Side-chain changes in a nanobody against the nucleoid-associated protein YbaB

The target is the nucleoid-associated protein YbaB from Mycobacteriaceae, with the sequence: MSEASQTEDAATVFASLDDHGKRAFCEQELDDIYDGLDKLIQAISGIKVLAEDPDGVIQLTVGCDGRLIKLWIDPGATNRFTHLVLEQKFNQTMRDALDEVARARSEMNASAVNYLPPN

The starting nanobody, numbered sequentially rather than by an antibody scheme, is: EVQLVESGGGLVQPGGSLRLSCAASGFTLGGLWIIGWVRRAPGKGEELVAYIELGDGSTWYADSVKGRFTISADISKNTAYLQMNSLRVEDTAVYYCARSERFYSDLPEFKYWGQGTLVTVSS

The predicted pose of the binder on its target:
């Protein structure tokens, strides 16, 4: 590795190494992969989505695992809507938030190359 | 439709103060919404300056403005504010108000933006 450039094919560099160099090369590749995976996990773990019903009376925040983190209900909502309507609003808002979390996770996975070493 | 309109920018001398306003329409400023201020200086990228989580009033400030800037909101006027004190030449930028719908890596991602208001700090 000491004289190989970054522009050389990895297979060519690997073939030129002695046994000690081959082990070190593989260990570095594994370390780079683990570091990239850890950064991706941290980025995904930080995903939070806020969603609101169309009438603006229910808002909620959902985390990356789909669990409810925060819920806000307009203090006047029970004067405007029955509990059954509020339940429907909550359930739909929750579904919308879960869909957005799934989209955010998909976007993060599509950009995973930013967290993994170059091939 | 969600709209944010900034105002209050202008020319001010170093050490001076300005208060920026962000008038919201198309949604009620309150609940769990996160409102932030982002600035862009000429030839520089965007810098998140401050944000407020309206649900509990929690605030965050960039190190470059801590102790000098204060973000707040008046729900009755549907308006958020950025009070900027002890202004410096390096605070010169276009300031944008924005609303966040989600976070990546515990930082807000802003989807709705105002048009911006210019703040110039010069002697």
């Amino acid at each position: 590795m000491s004289e190989a450039s970054q522009t050389e094919d990895a297979a060519t560099v690997f073939a030129s190494l002695d046994d000690h160099g081959k082990r070190a090369f593989c260990e570095q590749e594994l370390d780079d992969i683990y570091d990239g995976l850890d950064k991706l996990i941290q980025a995904i773990s930080g995903i939070k989505v806020l969603a609101e019903d169309p009438d603006g009376v229910i808002q909620l925040t959902v985390g990356c695992d789909g669990r409810l983190i925060k819920l806000w209900i307009d203090p006047g909502a029970t004067n405007r809507f029955t509990h059954l309507v509020l339940e429907q609003k909550f359930n739909q808002t929750m579904r919308d938030a879960l869909d957005e979390v799934a989209r955010a996770r998909s976007e993060m996975n599509a950009s995973a190359v930013n967290y993994l070493p170059p091939n | 439709e969600v709209q944010l309109v900034e105002s209050g920018g202008g020319l001010v001398q170093p050490g001076g103060s300005l208060r920026l306003s962000c008038a919201a329409s198309g949604f009620t400023l309150g609940g769990l919404w996160i409102i932030g201020w982002v600035r862009r200086a000429p030839g520089k990228g965007e810098e998140l300056v401050a944000y407020i989580e309206l649900g509990d009033g929690s605030t965050w400030y960039a190190d470059s403005v801590k102790g000098r800037f204060t973000i707040s909101a008046d729900i009755s006027k549907n308006t958020a504010y950025l009070q900027m004190n002890s202004l410096r030449v390096e605070d010169t930028a276009v300031y944008y108000c924005a609303r966040s719908e989600r976070f990546y890596s515990d930082l807000p991602e802003f989807k709705y933006w105002g048009q911006g208001t210019l703040v110039t700090v010069s002697s």

All structures and effects on binding described here are predicted by computation, and none has been measured in the laboratory.

Round 1 makes the binder changes G55->D in CDR2 and S105->G in CDR3. G55 has no stable target contact, and S105 only grazes target A43 and G46. The pair is favored by the calculation and becomes the current lead. D55 lies against target K70 and forms a salt bridge with it, while G105 makes a main-chain hydrogen bond to target A43. Either charge pairing or the backbone freedom of glycine could account for the gain.

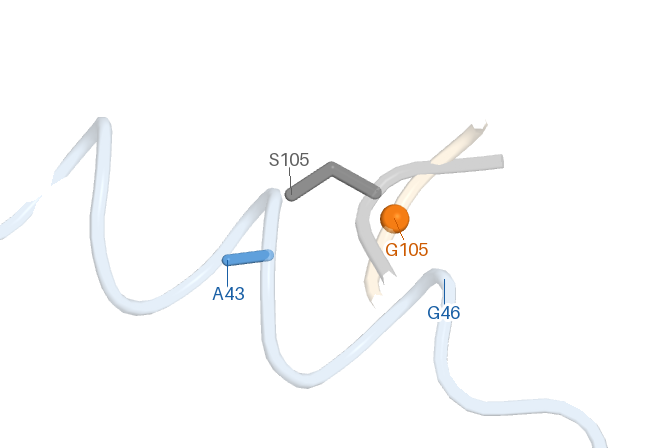
S105->G beside target A43 and G46, with the old side chain in gray, the new residue in orange and the target's residues in blue. These views use one predicted model apiece and draw its polar contacts as dashes; the description keeps to bonds found in a majority of the models.

Round 2 tests L32->R in CDR1. The leucine nestles among target strand residues L50, Q59, L60, K70 and W72, with a backbone hydrogen bond to Q59. The change is strongly disfavored by the calculation, and the current lead stays. The variant cannot be placed reliably on the target, perhaps because a long, charged side chain suits this partly nonpolar site poorly, especially beside target K70.

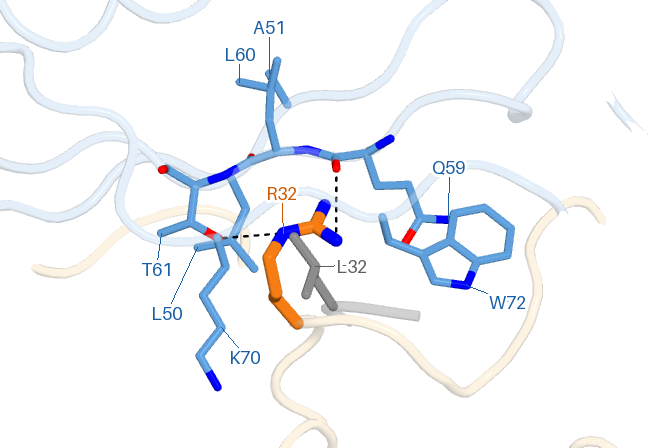
L32->R among target L50, Q59, L60, K70 and W72.

Round 3 makes L32->I, replacing the same leucine between target L50, Q59, L60, K70 and W72 with its isomer. The modelled interface deteriorates, so leucine is kept. I32 preserves the backbone hydrogen bond and most of the contacts but no longer reaches target W72. Branching closer to the backbone probably spoils the fit, which suggests that hydrophobicity alone is insufficient here.

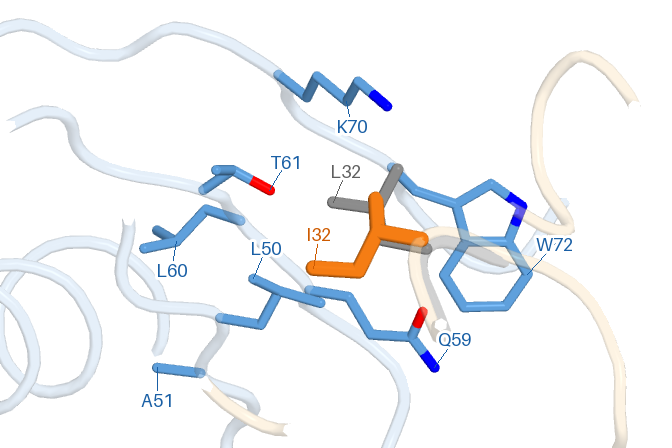
L32->I with target L50, Q59, L60, K70 and W72.

Round 4 introduces D55->W, where the aspartate forms a salt bridge with target K70. This is computed to be unfavorable and is dropped. Tryptophan still rests against the lysine but cannot pair with its charge, so the value of D55 appears to be mainly electrostatic.

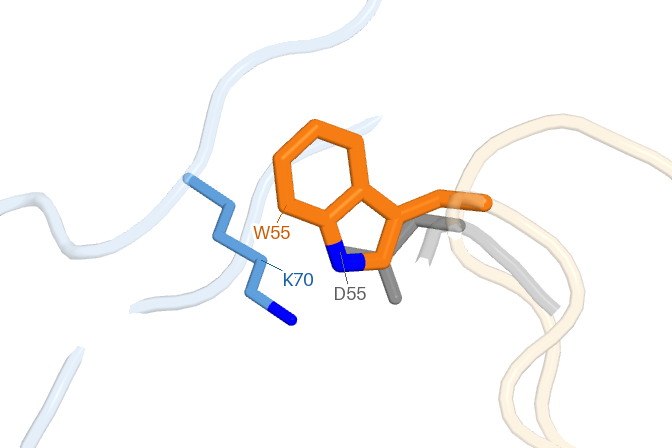
D55->W next to target K70.

Round 5 combines L32->Q with E101->L in CDR3. L32 occupies its site by target L50 and W72, and E101 shares a main-chain hydrogen bond with target L50. The modelled interface deteriorates sharply, and neither change is kept. No dependable binding geometry emerges. A polar amide in place of the leucine is a plausible cause, though its effect cannot be separated from that of L101.

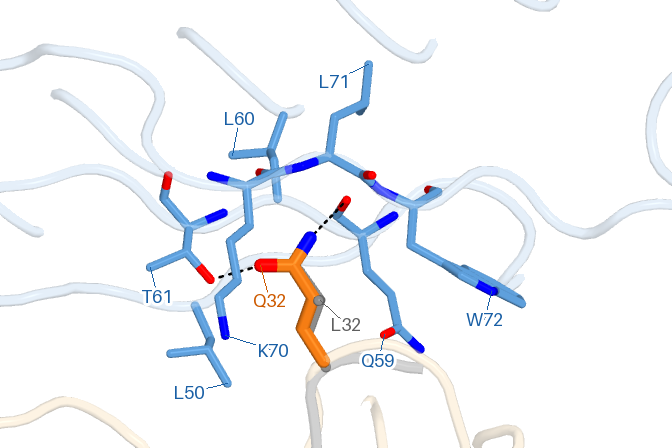
L32->Q among target L50, Q59, L60, K70 and W72.

Round 6 tests R102->A in CDR3. The arginine touches target V49 and A104 and forms salt bridges with target helix residues E100 and E107. The change is computed to be about neutral, and the current lead retains arginine. A102 only brushes target K48 and V49, and binder Y104 loses its hydrogen bond to target E107. The contacts do not explain why so little is lost, although salt bridges exposed to water often contribute little net stability.

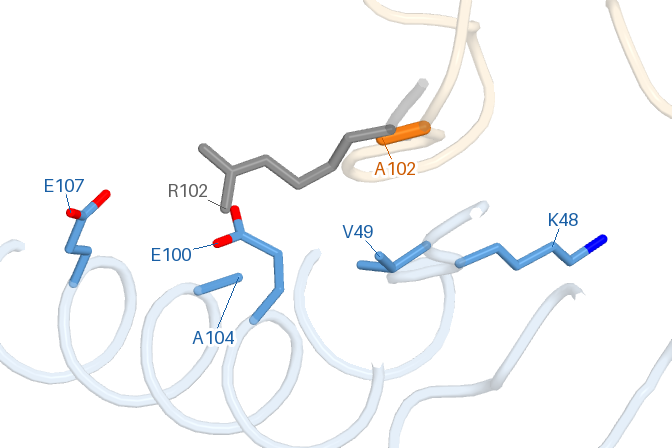
R102->A with target K48, V49, E100, A104 and E107.

Round 7 pairs G31->Y with L32->W. G31 lightly touches target Q59 and W72, both of which also contact L32. The pair is computed to be highly unfavorable and is discarded. The calculation finds no trustworthy arrangement of the complex. The aromatic rings may crowd the site, or the loop may need the flexibility of glycine.

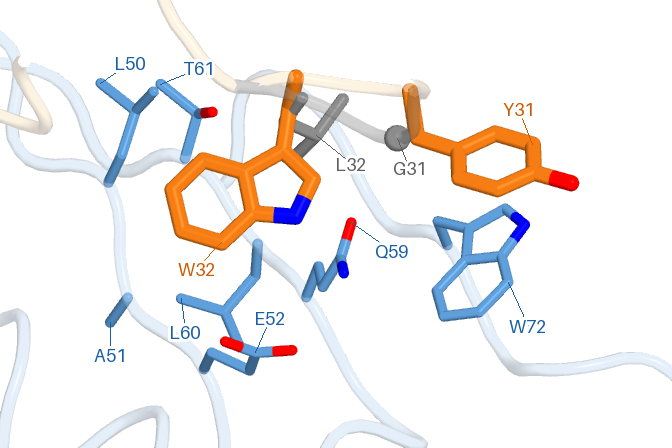
G31->Y and L32->W near target L50, E52, Q59, L60 and W72.

Round 8 makes W33->H in CDR1, where the tryptophan lies across target L50, E52 and Q59. The modelled interface improves, and this variant becomes the current lead. H33 keeps the contact with Q59 and forms a hydrogen bond to E52, which also gains a salt bridge from binder R99. A smaller, more polar ring seems to suit the surroundings of this glutamate. The gain comes even though binder Y104 loses its hydrogen bond to target E107 and binder R102 now sits near the like-charged target R103.

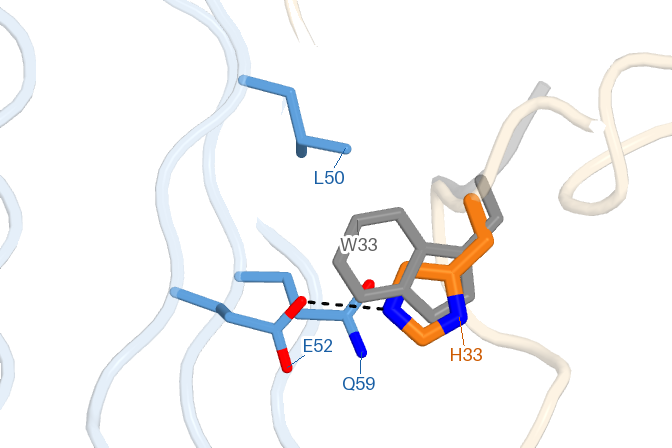
W33->H beside target L50, E52 and Q59.

Round 9 introduces L32->D, with the leucine still contacting target L50, Q59, L60, K70 and W72. The calculation strongly disfavors the change, and leucine remains. The variant has no reliable placement from which to read contacts. A short carboxylate would probably be costly to remove from water and could not replace the leucine's nonpolar surface, even with target K70 nearby.

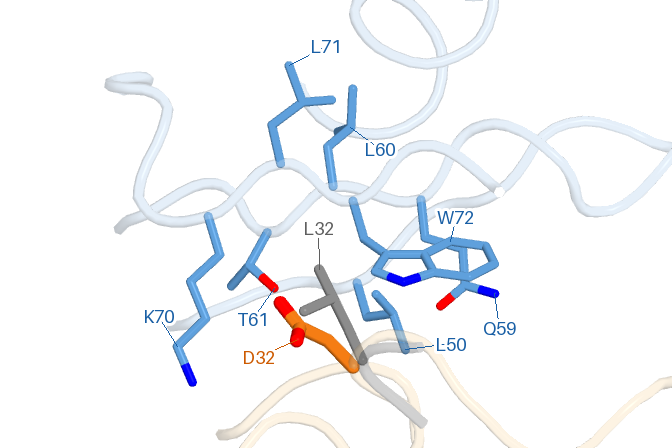
L32->D, laid onto the earlier design's pose, among target L50, Q59, L60, K70 and W72.

Round 10 combines R102->K and Y104->W in CDR3. R102 pairs with target E100 and E107 and touches A104, while Y104 rests on target I47 and M108. The modelled interface is about as good as before, and the current lead is unchanged. K102 touches target V49 and keeps the salt bridge to E100, and W104 covers target I47, A104 and M108. Preserving both the positive charge and the aromatic ring probably explains the tolerance, though opposing effects could also cancel.

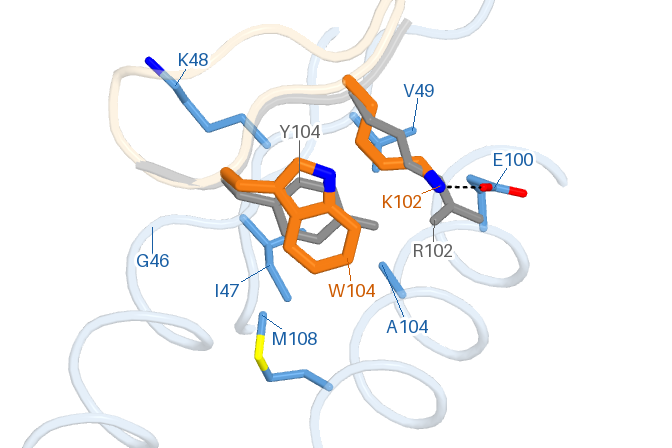
R102->K and Y104->W with target I47, V49, E100, A104 and M108.

Round 11 tests I34->V, at a CDR1 position with no persistent target contact. The change is computed to be favorable and is carried into the current lead. Valine makes no stable contact either, so the interface offers no direct explanation. The smaller side chain might help the loop bearing binder L32 and H33 to settle.

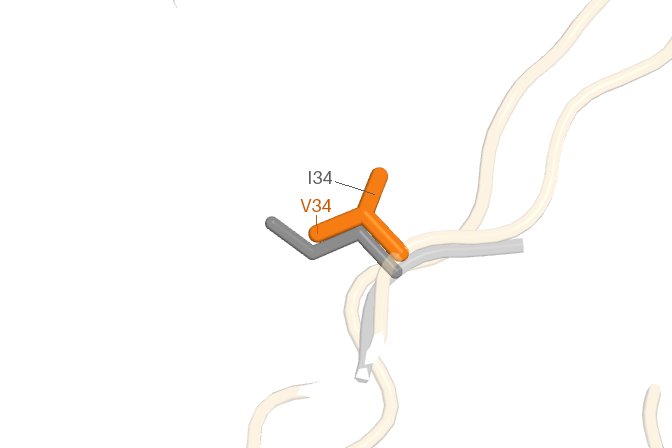
I34->V, with no target residue close enough to be drawn.

Round 12 makes D55->P in CDR2 and R99->I in CDR3. D55 forms a salt bridge with target K70, as R99 does with target E52. The modelled interface deteriorates greatly, and both changes are rejected. The binder can no longer be positioned with confidence. Loss of the charge pairs is a likely reason, and proline may also distort CDR2, but the share of each change is unknown.

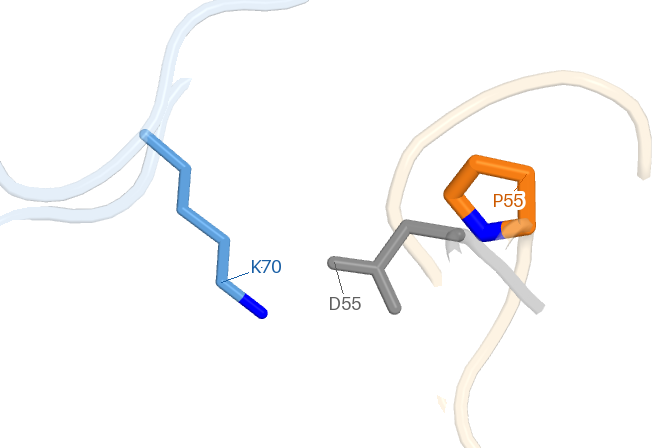
D55->P, laid onto the earlier design's pose, next to target K70.

Round 13 pairs R102->G with F103->L. R102 contacts target E100, A104 and E107, while F103 lies against target K48 and shares a main-chain hydrogen bond with it. The pair is heavily disfavored by the calculation and is set aside. Both new residues merely skim K48. Binder Y104 loses target M108 and meets K48, and binder G105 loses its main-chain hydrogen bond, which in the current lead goes to target G46. Added flexibility and the missing ring may together unseat this stretch of CDR3.

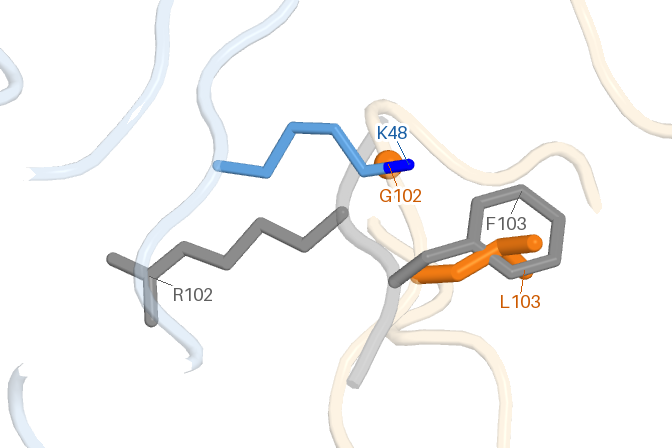
R102->G and F103->L near target K48, with the old binder laid onto the new pose.

Round 14 introduces E101->W and E109->L in CDR3. E101 bonds through its backbone to target L50 and lies near target E52, while E109 lies near target E107. The calculation is essentially indifferent to the pair, which is not adopted. W101 keeps the backbone bond and touches target E100, whereas L109 has no lasting contact. Relieving the like-charge approaches brings no evident net benefit, and position 101 probably tolerates the ring because its hydrogen bond uses the main chain.

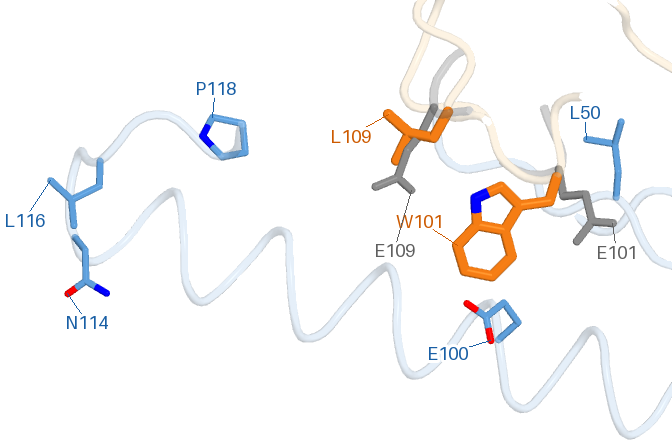
E101->W and E109->L with target L50, E100, N114, L116 and P118.

Round 15 combines H33->A and R102->A. H33 forms a hydrogen bond to target E52 and touches Q59, and R102 pairs with target E100 and E107. The result is computed to be very unfavorable, so the current lead stands. The alanines make only glancing contacts, and binder Y104 loses target I47 while gaining A104. The neutral result of R102->A in round 6 points toward the loss of histidine, but that test used an earlier lead, and the two losses may compound each other.

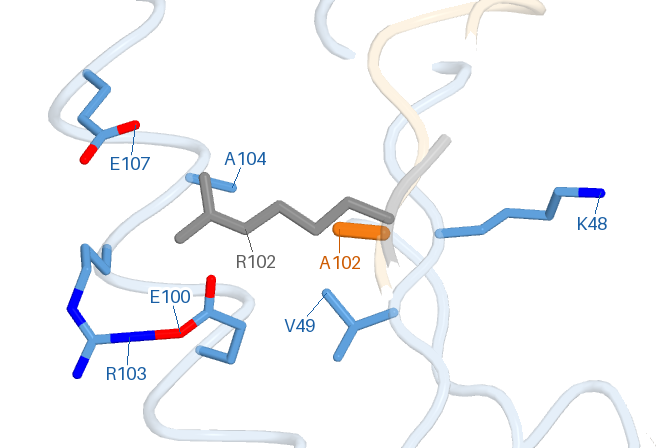
R102->A with target K48, V49, E100, R103, A104 and E107.

Round 16 tests F103->Y, where the phenylalanine leans on target K48 and bonds to its backbone. The change is disfavored by the calculation, and phenylalanine is retained. Y103 keeps both interactions, so the contacts do not account for the result. The added hydroxyl may lose some hydration without finding a partner.

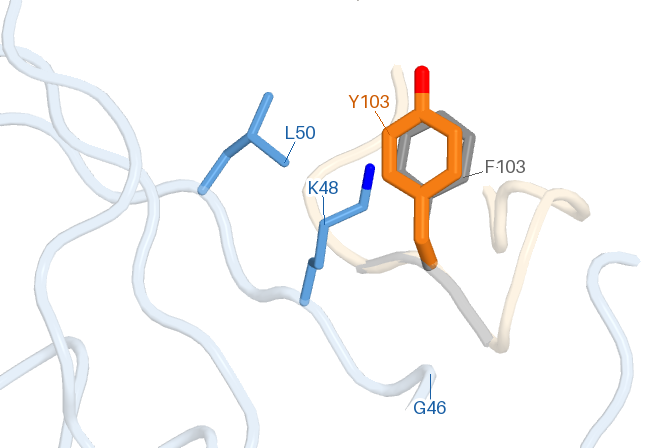
F103->Y beside target G46, K48 and L50.

The best design overall is the lead from round 11, carrying W33->H, I34->V, G55->D and S105->G. The calculation strongly favors it over the start, and its interface is predicted with moderate confidence. Its sequence is: EVQLVESGGGLVQPGGSLRLSCAASGFTLGGLHVIGWVRRAPGKGEELVAYIELDDGSTWYADSVKGRFTISADISKNTAYLQMNSLRVEDTAVYYCARSERFYGDLPEFKYWGQGTLVTVSS

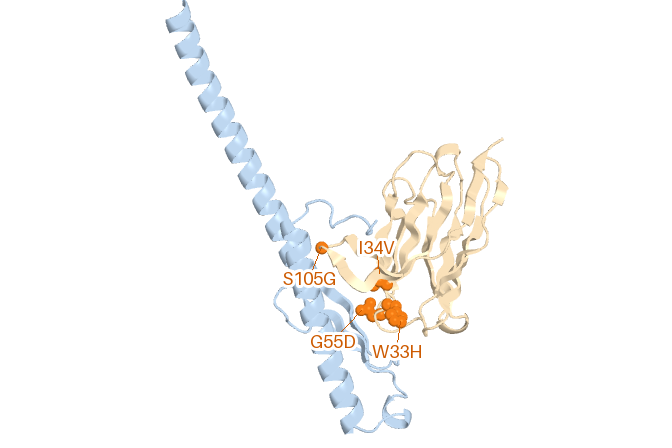
The whole final complex, with the target in pale blue, the binder in pale orange and the side chains that differ from the start as orange spheres.

Against the target's strands, the predictions favor leucine at binder position 32, seated among target L50, Q59, L60, K70 and W72. Even isoleucine does worse there, and every variant with a charged, polar or aromatic replacement does far worse. Around this leucine they favor complementary polar groups, with binder H33 and R99 facing target E52, and acidic residues facing target K70, namely binder D55 and the untested E53. Valine is preferred to isoleucine at binder position 34, despite making no stable contact.

In CDR3, the predictions favor a loop whose positions 101, 103 and 105 form main-chain hydrogen bonds to target L50, K48 and G46. The best design has phenylalanine rather than tyrosine at 103, glycine at 105, and an aromatic ring at 104 against target I47 and M108. Binder positions 101, 102 and 109 allow some variation, without computed gain. The predictions argue against replacing L32, removing the salt bridges of D55 and R99 together, or stripping the side chain from position 102 while also giving up H33 or F103.